# A nanobody against an HNH endonuclease

An arginine projects from a helix of the target, an HNH endonuclease, with a glutamate beside it and a leucine and a tyrosine one turn away. It offers a binder both a charged tip and a long stem to pack against.

Target sequence: MYKILNAQKTAANRLGVTIKPSRLKNKKLDVFKKGVKVASIGDIRYNDFHIYRKLEREGKVPKGTANERRNLYKLRHNQECRAKGTPGFYACNILW

Starting nanobody (VHH): QVQLQESGGGLVQAGGSLRLSCTTSGFTFRLYVMSWFRQAPGEEREFVGEIGASGRLTRYADSVKGRFTISRDNAKNTFYLQMNSLKTEDTAVYYCAREEDPGVGPGWLEAYDPWGQGTQVTVSS

Backbone model:
């Protein structure tokens, strides 16, 4: 089960949504707006910004990895990151 | 067409050195993490190392740390594998691969696309 950080809850609240661990086995989070599920985001097989930060603390990847991966994600997914209300928007702003 | 092409393979004596190149085209190379893999006969492809998009961050499999170095030249859309202190165990076909997603971890072969066709490295004793 994917572990939700307080920073992720804060990011979700700023977007007007709430988050819970996904009921889908292959997804990280379910996103709810006014009690209605509007998206399931994040493939459980993949890292995200917060997982890379944990890996940095554990010495498993070089320091700076999380920031570099976030920057690459946002550059490659720029249009999705700006498409409010879509699963890509929530993934970009909550997981990255 | 997205294309990757390895070159620089060959026969080398144990203790020797070899430098592989991977030339790329058809995509914005500077935005991608790039990786080297290798495959010995009868085995699965094995992660060798990766280099971050800027060239500043590298990561290597334990079996090659201290002997292999990855670098890139974003102006030439090319990245390299410098192999020093070669061992017979390094004998394999070497592949370059593009990492499709910033969240990909080593060992997820399905998340690399495309792959090069491979170049043979043979280390004799």
């Amino acid at each position: 089960m994917y572990k939700i950080l307080n920073a992720q809850k804060t990011a979700a609240n700023r977007l007007g949504v709430t988050i819970k661990p996904s009921r889908l086995k292959n997804k990280k989070l379910d996103v709810f707006k006014k009690g209605v599920k509007v998206a399931s985001i994040g493939d459980i097989r993949y890292n995200d910004f917060h997982i890379y930060r944990k890996l940095e603390r554990e010495g498993k990847v070089p320091k700076g990895t999380a920031n570099e991966r976030r920057n690459l994600y946002k550059l490659r997914h720029n249009q999705e990151c700006r498409a409010k209300g879509t699963p890509g928007f929530y993934a970009c702003n909550i997981l990255w | 067409q997205v294309q990757l092409q390895e070159s620089g393979g060959g026969l080398v004596q144990a203790g020797g050195s070899l430098r592989l190149s991977c030339t790329t085209s058809g995509f914005t190379f500077r935005l991608y993490v790039m990786s080297w893999f290798r495959q010995a006969p009868g085995e699965e492809r094995e992660f060798v190392g990766e280099i971050g998009a800027s060239g500043r961050l590298t990561r290597y499999a334990d079996s090659v740390k201290g002997r292999f170095t990855i670098s890139r030249d974003n102006a030439k859309n090319t990245f390299y594998l410098q192999m020093n202190s070669l061992k017979t165990e390094d004998t394999a076909v070497y592949y370059c691969a593009r990492e499709e997603d910033p969240g990909v971890g080593p060992g997820w072969l399905e998340a690399y696309d495309p792959w090069g066709q491979g170049t043979q490295v043979t280390v004799s004793s």

Numbering is sequential along each chain and follows no antibody scheme. All structures, and all judgments of whether binding rises, falls or holds, are computed rather than measured.

The arginine is target R69, and its helical surface includes E68, L72, Y73 and R76. Target loops contribute R45, Y46 and N47, as well as K60 through G64. Every mutation is in the binder, and each mutant is built on and compared with the best design so far, which changes only when a mutant improves on it.

## Around target R69 and R76

Y32->F in CDR1 is predicted to be tolerated, with no gain, so tyrosine stays. Either ring rests against target R76, suggesting that the hydroxyl adds little.

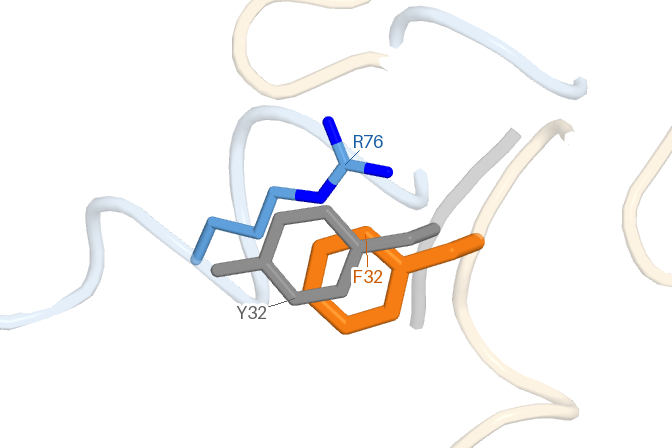
Y32->F beside target R76, with the old side chain gray, the new one orange and the target's residues blue. Throughout, dashed lines are the polar contacts of just the one model drawn; the discussion ignores those that don't recur across predictions.

With E99->W in CDR3, the modelled interface deteriorates. The glutamate forms a salt bridge with target R69, whereas the mutant cannot be placed reliably. The indole may be too bulky for this spot.

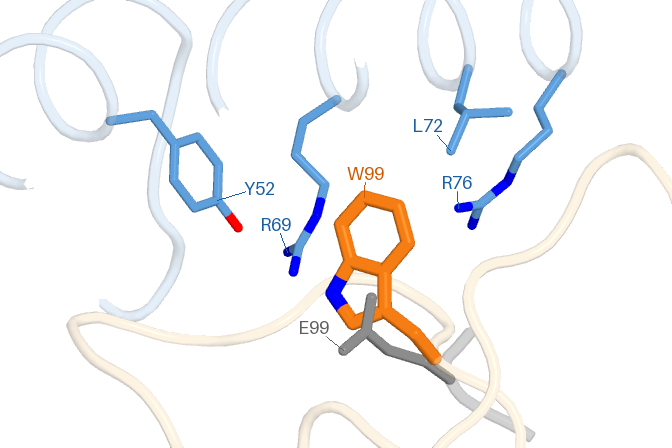
E99->W among target Y52, R69, L72 and R76.

Together, G52->A, E99->D and A111->V are computed to be unfavorable. They shorten the acid paired with target R69 and enlarge the small residues next to target E68 and Y46. No dependable structure results, and no single mutation can be blamed.

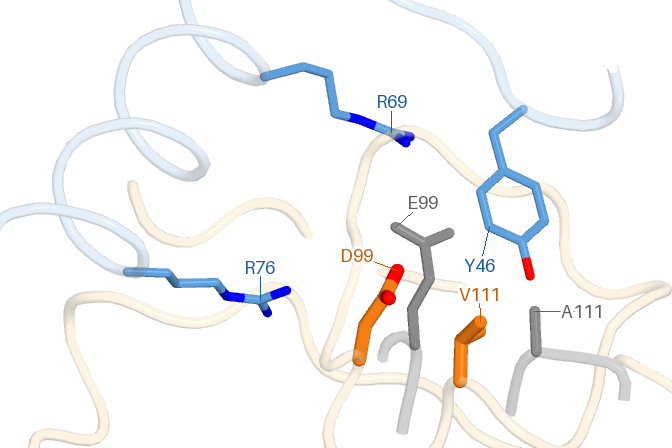
E99->D and A111->V with target Y46, R69 and R76.

## CDR2 along the helix

L57->E is expected to hurt. The leucine lies against target E68, so a glutamate here plausibly meets charge repulsion, although its actual placement is uncertain.

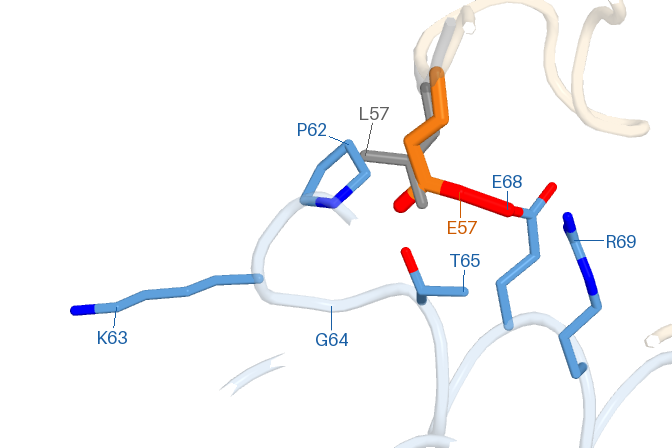
L57->E near target P62, G64, E68 and R69.

The predicted effect of A53->R is negative. Alanine's methyl group sits against target L72, while the arginine's contacts are unresolved. A long, charged chain probably fits poorly into this close hydrophobic contact.

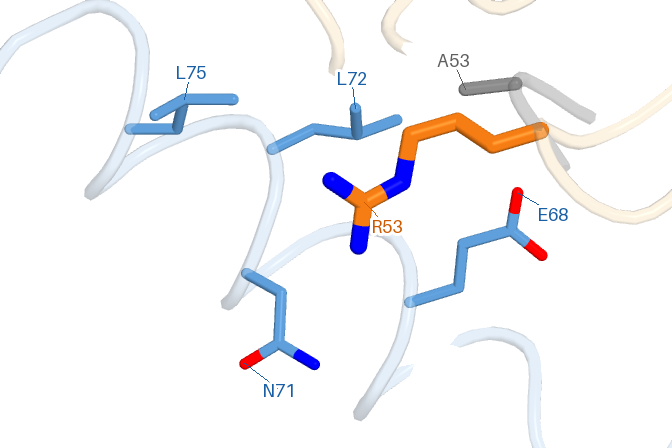
A53->R facing target E68, N71, L72 and L75.

## CDR3 around target Y46

V104->W is predicted to be damaging. Valine nestles against target Y46, and the mutant has no well-defined binding mode. The larger ring may be harder to accommodate between the two loops.

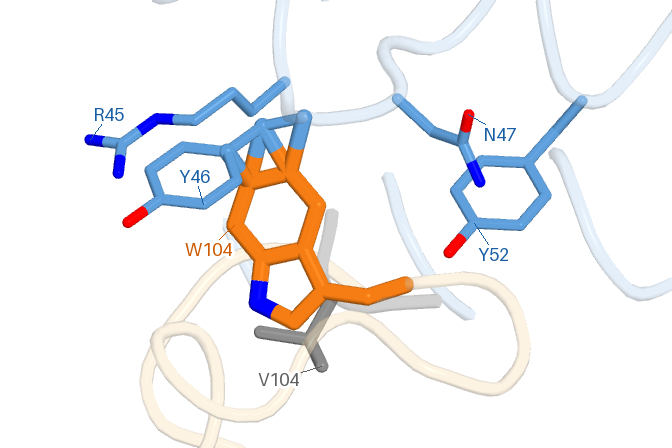
V104->W beside target R45, Y46, N47 and Y52.

A111->W leaves predicted binding about the same and is not carried forward. Tryptophan keeps alanine's contact with target Y46, so there seems to be room here. Elsewhere, binder D101 gains a hydrogen bond to target H77, and binder R59 is no longer close to the like-charged target R69, yet no net benefit follows.

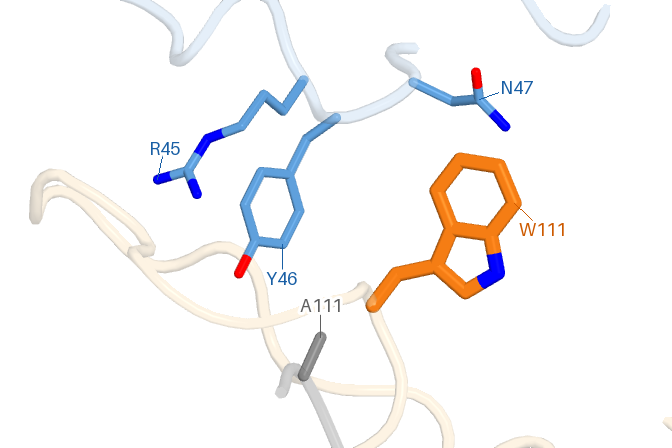
A111->W beside target R45, Y46 and N47.

## The helical face and its flanking loops

The combination of V33->E, E100->T and P102->E is computed to be unfavorable. Beforehand, binder V33 touches target R69, and the backbone of binder E100 hydrogen-bonds to target R76. Binder P102 sits among target R69, L72, Y73 and R76, its backbone bonding to Y52 and R69. Putting a charge in that enclosed position may be costly, but the mutant's geometry is unreliable and the mutations cannot be separated.

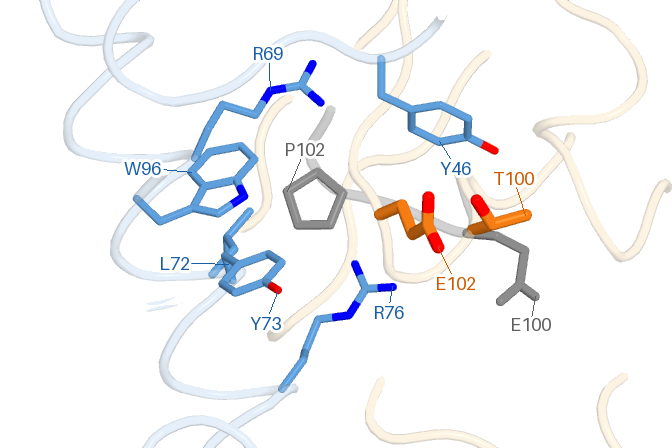
P102->E and E100->T laid onto the earlier design's pose, near target Y46, R69, Y73 and R76.

R59->E is expected to hurt. Binder R59 leans on target V61 and lies close to target R69, so reversing its charge looks attractive on paper. The mutant yields no trustworthy structure, and the contacts do not explain the result.

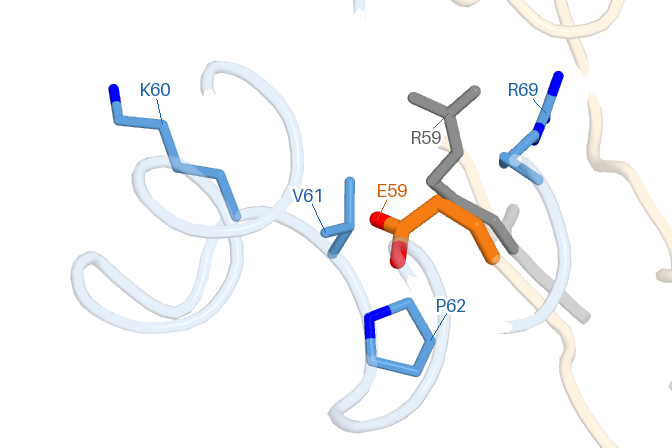
R59->E with target K60, V61, P62 and R69.

For L31->E, the predicted effect is negative. The leucine only grazes target L72, L75 and R76, and the glutamate's position is unclear. A carboxylate may be a poor neighbor for the target's leucines.

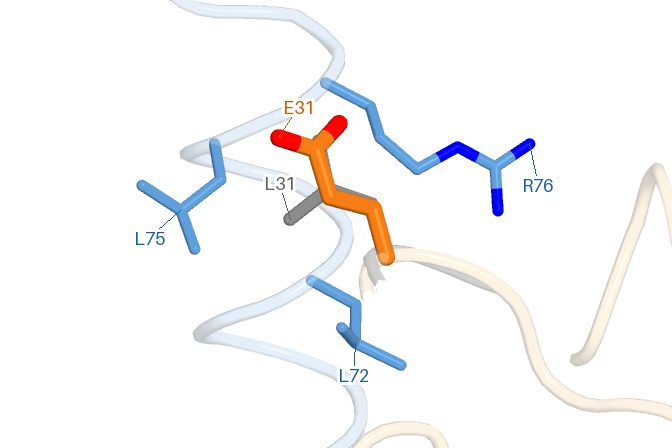
L31->E laid onto the earlier design's pose, beside target L72, L75 and R76.

With L31->A and W108->L, the modelled interface improves, and this mutant becomes the best design so far. Binder L108 reaches target Y46 as well as R45, where tryptophan met only R45. Binder A31 just brushes target L72, and binder S54 adds a backbone hydrogen bond to target E68. A better fit at 108 is a plausible cause, though neither mutation is tested alone.

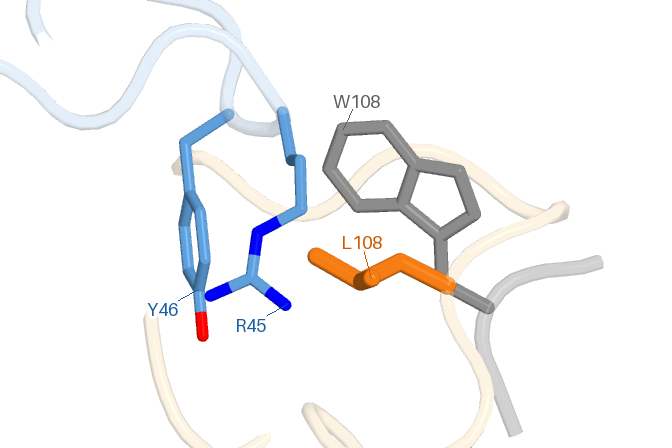
W108->L against target R45 and Y46.

A31->Y, S54->D and R59->Y together are predicted to be severely damaging. Serine hydrogen-bonds to target E68, which an aspartate would probably repel. The tyrosines also bring large rings to positions near target L72 and V61. Without a credible structure, the cause remains open.

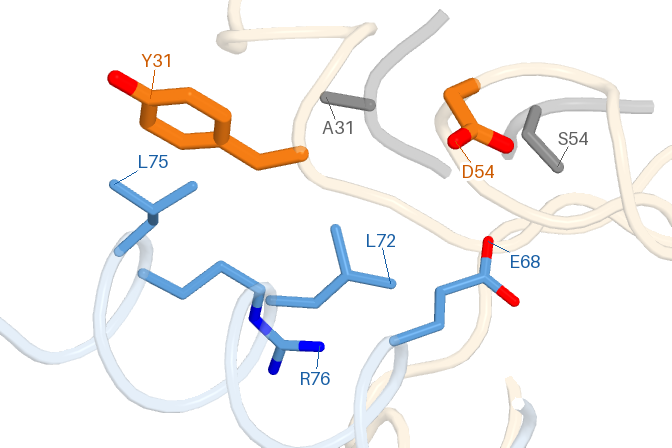
A31->Y and S54->D with target E68, L72, L75 and R76.

Pairing Y32->E with G103->L is computed to be highly unfavorable. The ring against target R76 is removed, as is the glycine whose backbone hydrogen-bonds to that of target N47. Glycine lets backbones approach closely, so leucine may obstruct this pairing, though the mutant's arrangement is uncertain.

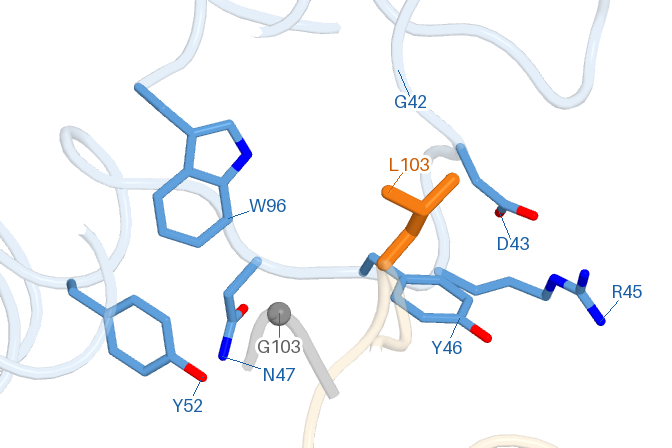
G103->L laid onto the earlier design's pose, near target Y46, N47, Y52 and W96.

The modelled interface deteriorates sharply with L57->Y and G105->A. In the best design so far, binder L57 rests on target P62 and E68, and binder G105 skims target R45 and N47. Added bulk at either site could interfere, but the new contacts cannot be assigned.

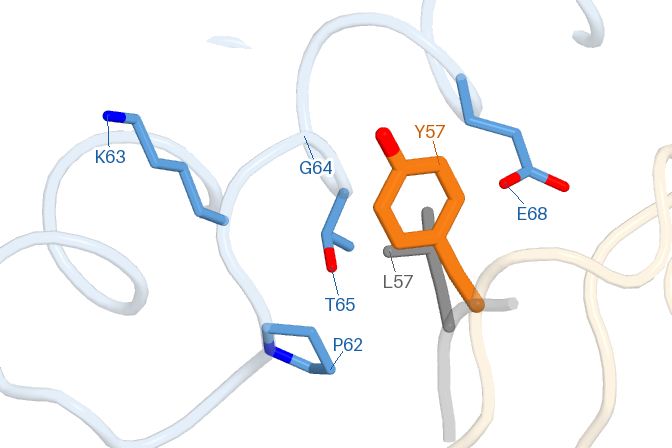
L57->Y near target P62, G64, T65 and E68.

D101->I is expected to hurt greatly. The aspartate lies against target Y46 and hydrogen-bonds to target H77. An isoleucine side chain cannot make that bond, a likely reason for the loss, although the mutant has no settled placement.

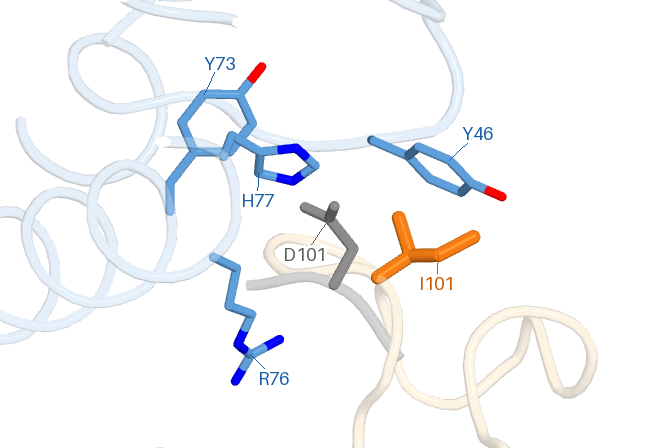
D101->I among target Y46, Y73, R76 and H77.

## From the R45 loop across to the P62 loop

G105->P is predicted to be strongly advantageous, giving a new best design so far. Glycine makes only glancing contact with target R45 and N47, and proline merely extends this to Y46. So little contact does not explain the gain. Proline restricts the backbone and may hold CDR3 in a shape suited to the target.

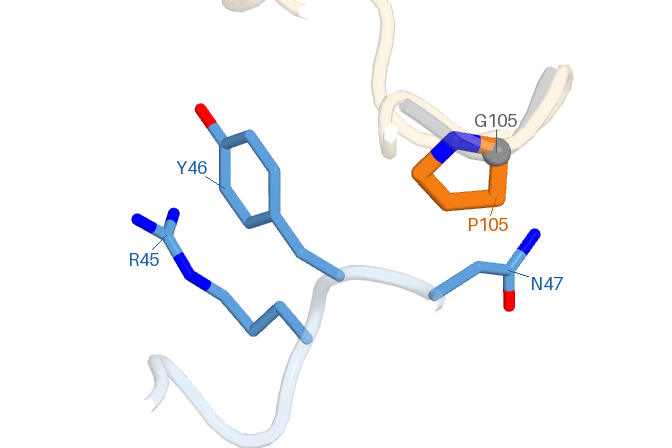
G105->P beside target R45, Y46 and N47.

For V33->D with P105->Y, the predicted effect is strongly negative. Binder D33 replaces valine's packing against target R69 with a salt bridge, while Y105 loses proline's light contacts and finds no stable partner. The binder shifts: its A31 meets target L75, and its D101 pairs with target R76 and presses on H77. However, binder E50 loses its own salt bridge to R69, and binder A53 and S54 lose backbone hydrogen bonds to target E68. New charge pairs need not make up for those displaced.

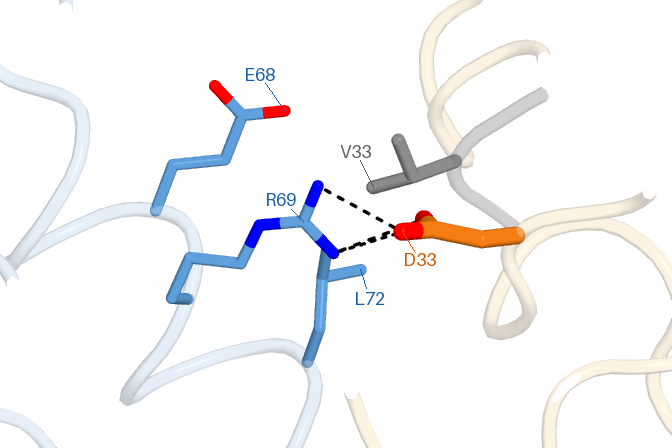
V33->D with target E68, R69 and L72.

P102->I with V104->W is computed to be very unfavorable. Isoleucine keeps proline's contacts and adds target W96, while tryptophan touches target R45 as well as Y46. Binder D101 gains a hydrogen bond to Y46, and binder R59 leaves target V61. These mostly added contacts do not account for the result. V104->W is already unfavorable alone in the starting design, and losing proline's rigidity may add to the cost.

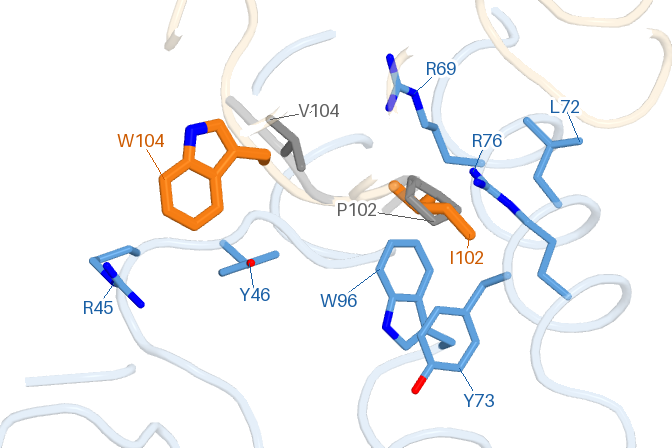
P102->I and V104->W with target R45, Y46, R69, Y73 and W96.

A31->L, L57->I and E99->A together are expected to help, and all are kept. The restored binder L31 lies against target L72, L75 and R76, where alanine had by now formed a backbone hydrogen bond to R76. Binder I57 adds target G64 to leucine's contacts with P62 and E68. Binder A99 gives up the salt bridge to target R69 and scarcely reaches R76, and binder A53 and S54 lose their backbone bonds to E68. Better packing may outweigh these polar losses, but no mutation can be credited individually.

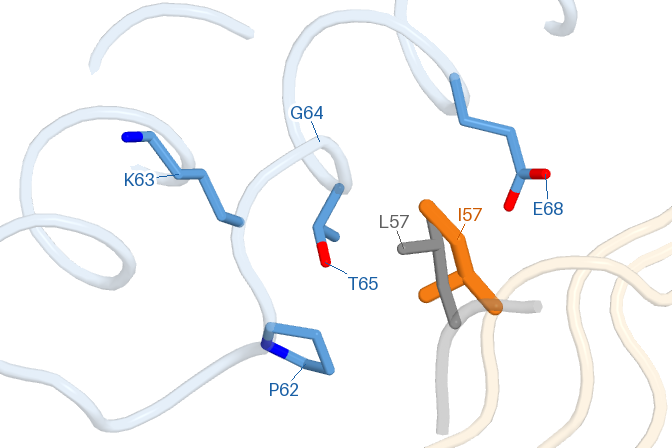
L57->I near target P62, G64, T65 and E68.

## What this target wants from a binder

The best design overall differs from the start by L57->I, E99->A, G105->P and W108->L. It is predicted to bind far better, and its interface is modelled with confidence.

Final sequence: QVQLQESGGGLVQAGGSLRLSCTTSGFTFRLYVMSWFRQAPGEEREFVGEIGASGRITRYADSVKGRFTISRDNAKNTFYLQMNSLKTEDTAVYYCARAEDPGVPPGLLEAYDPWGQGTQVTVSS

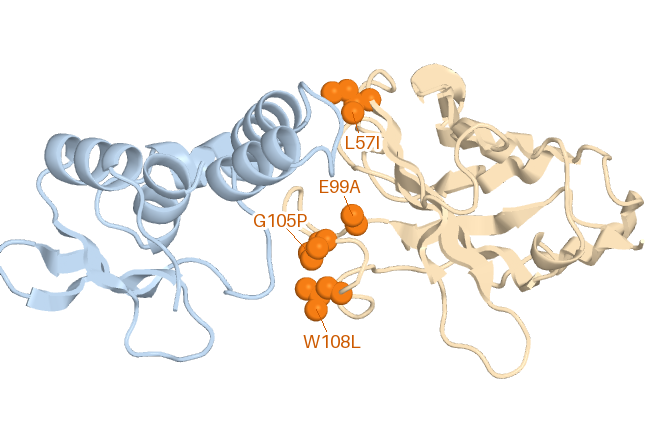
The whole final complex, with the target pale blue, the binder pale orange and side chains that differ from the start as orange spheres.

The predictions favor an interface centered on CDR3. Binder P102 sits against the helix, G103 pairs with the backbone of target N47, D101 hydrogen-bonds to target H77, and E100 bonds to target Y46 and R76. Proline at 105 gives the clearest individual gain, probably through loop shape. Modest hydrophobic side chains at binder 104, 108 and 111 cover target Y46, and 111 also accepts tryptophan.

Around this core, the favored design pairs binder E50 with target R69 and binder E110 with target R45, while the acid at 99 is dispensable in this setting. It has aliphatic side chains at binder 31, 33 and 57, an aromatic ring at 32, a small residue at 53, serine at 54 for target E68, and arginine at 59.

The predictions disfavor glutamate at binder 31, 57 or 59, arginine at 53, tryptophan at 99 or 104, and isoleucine at 101. Although the site is rich in arginine, they favor close fit and a restrained CDR3 over added negative charge.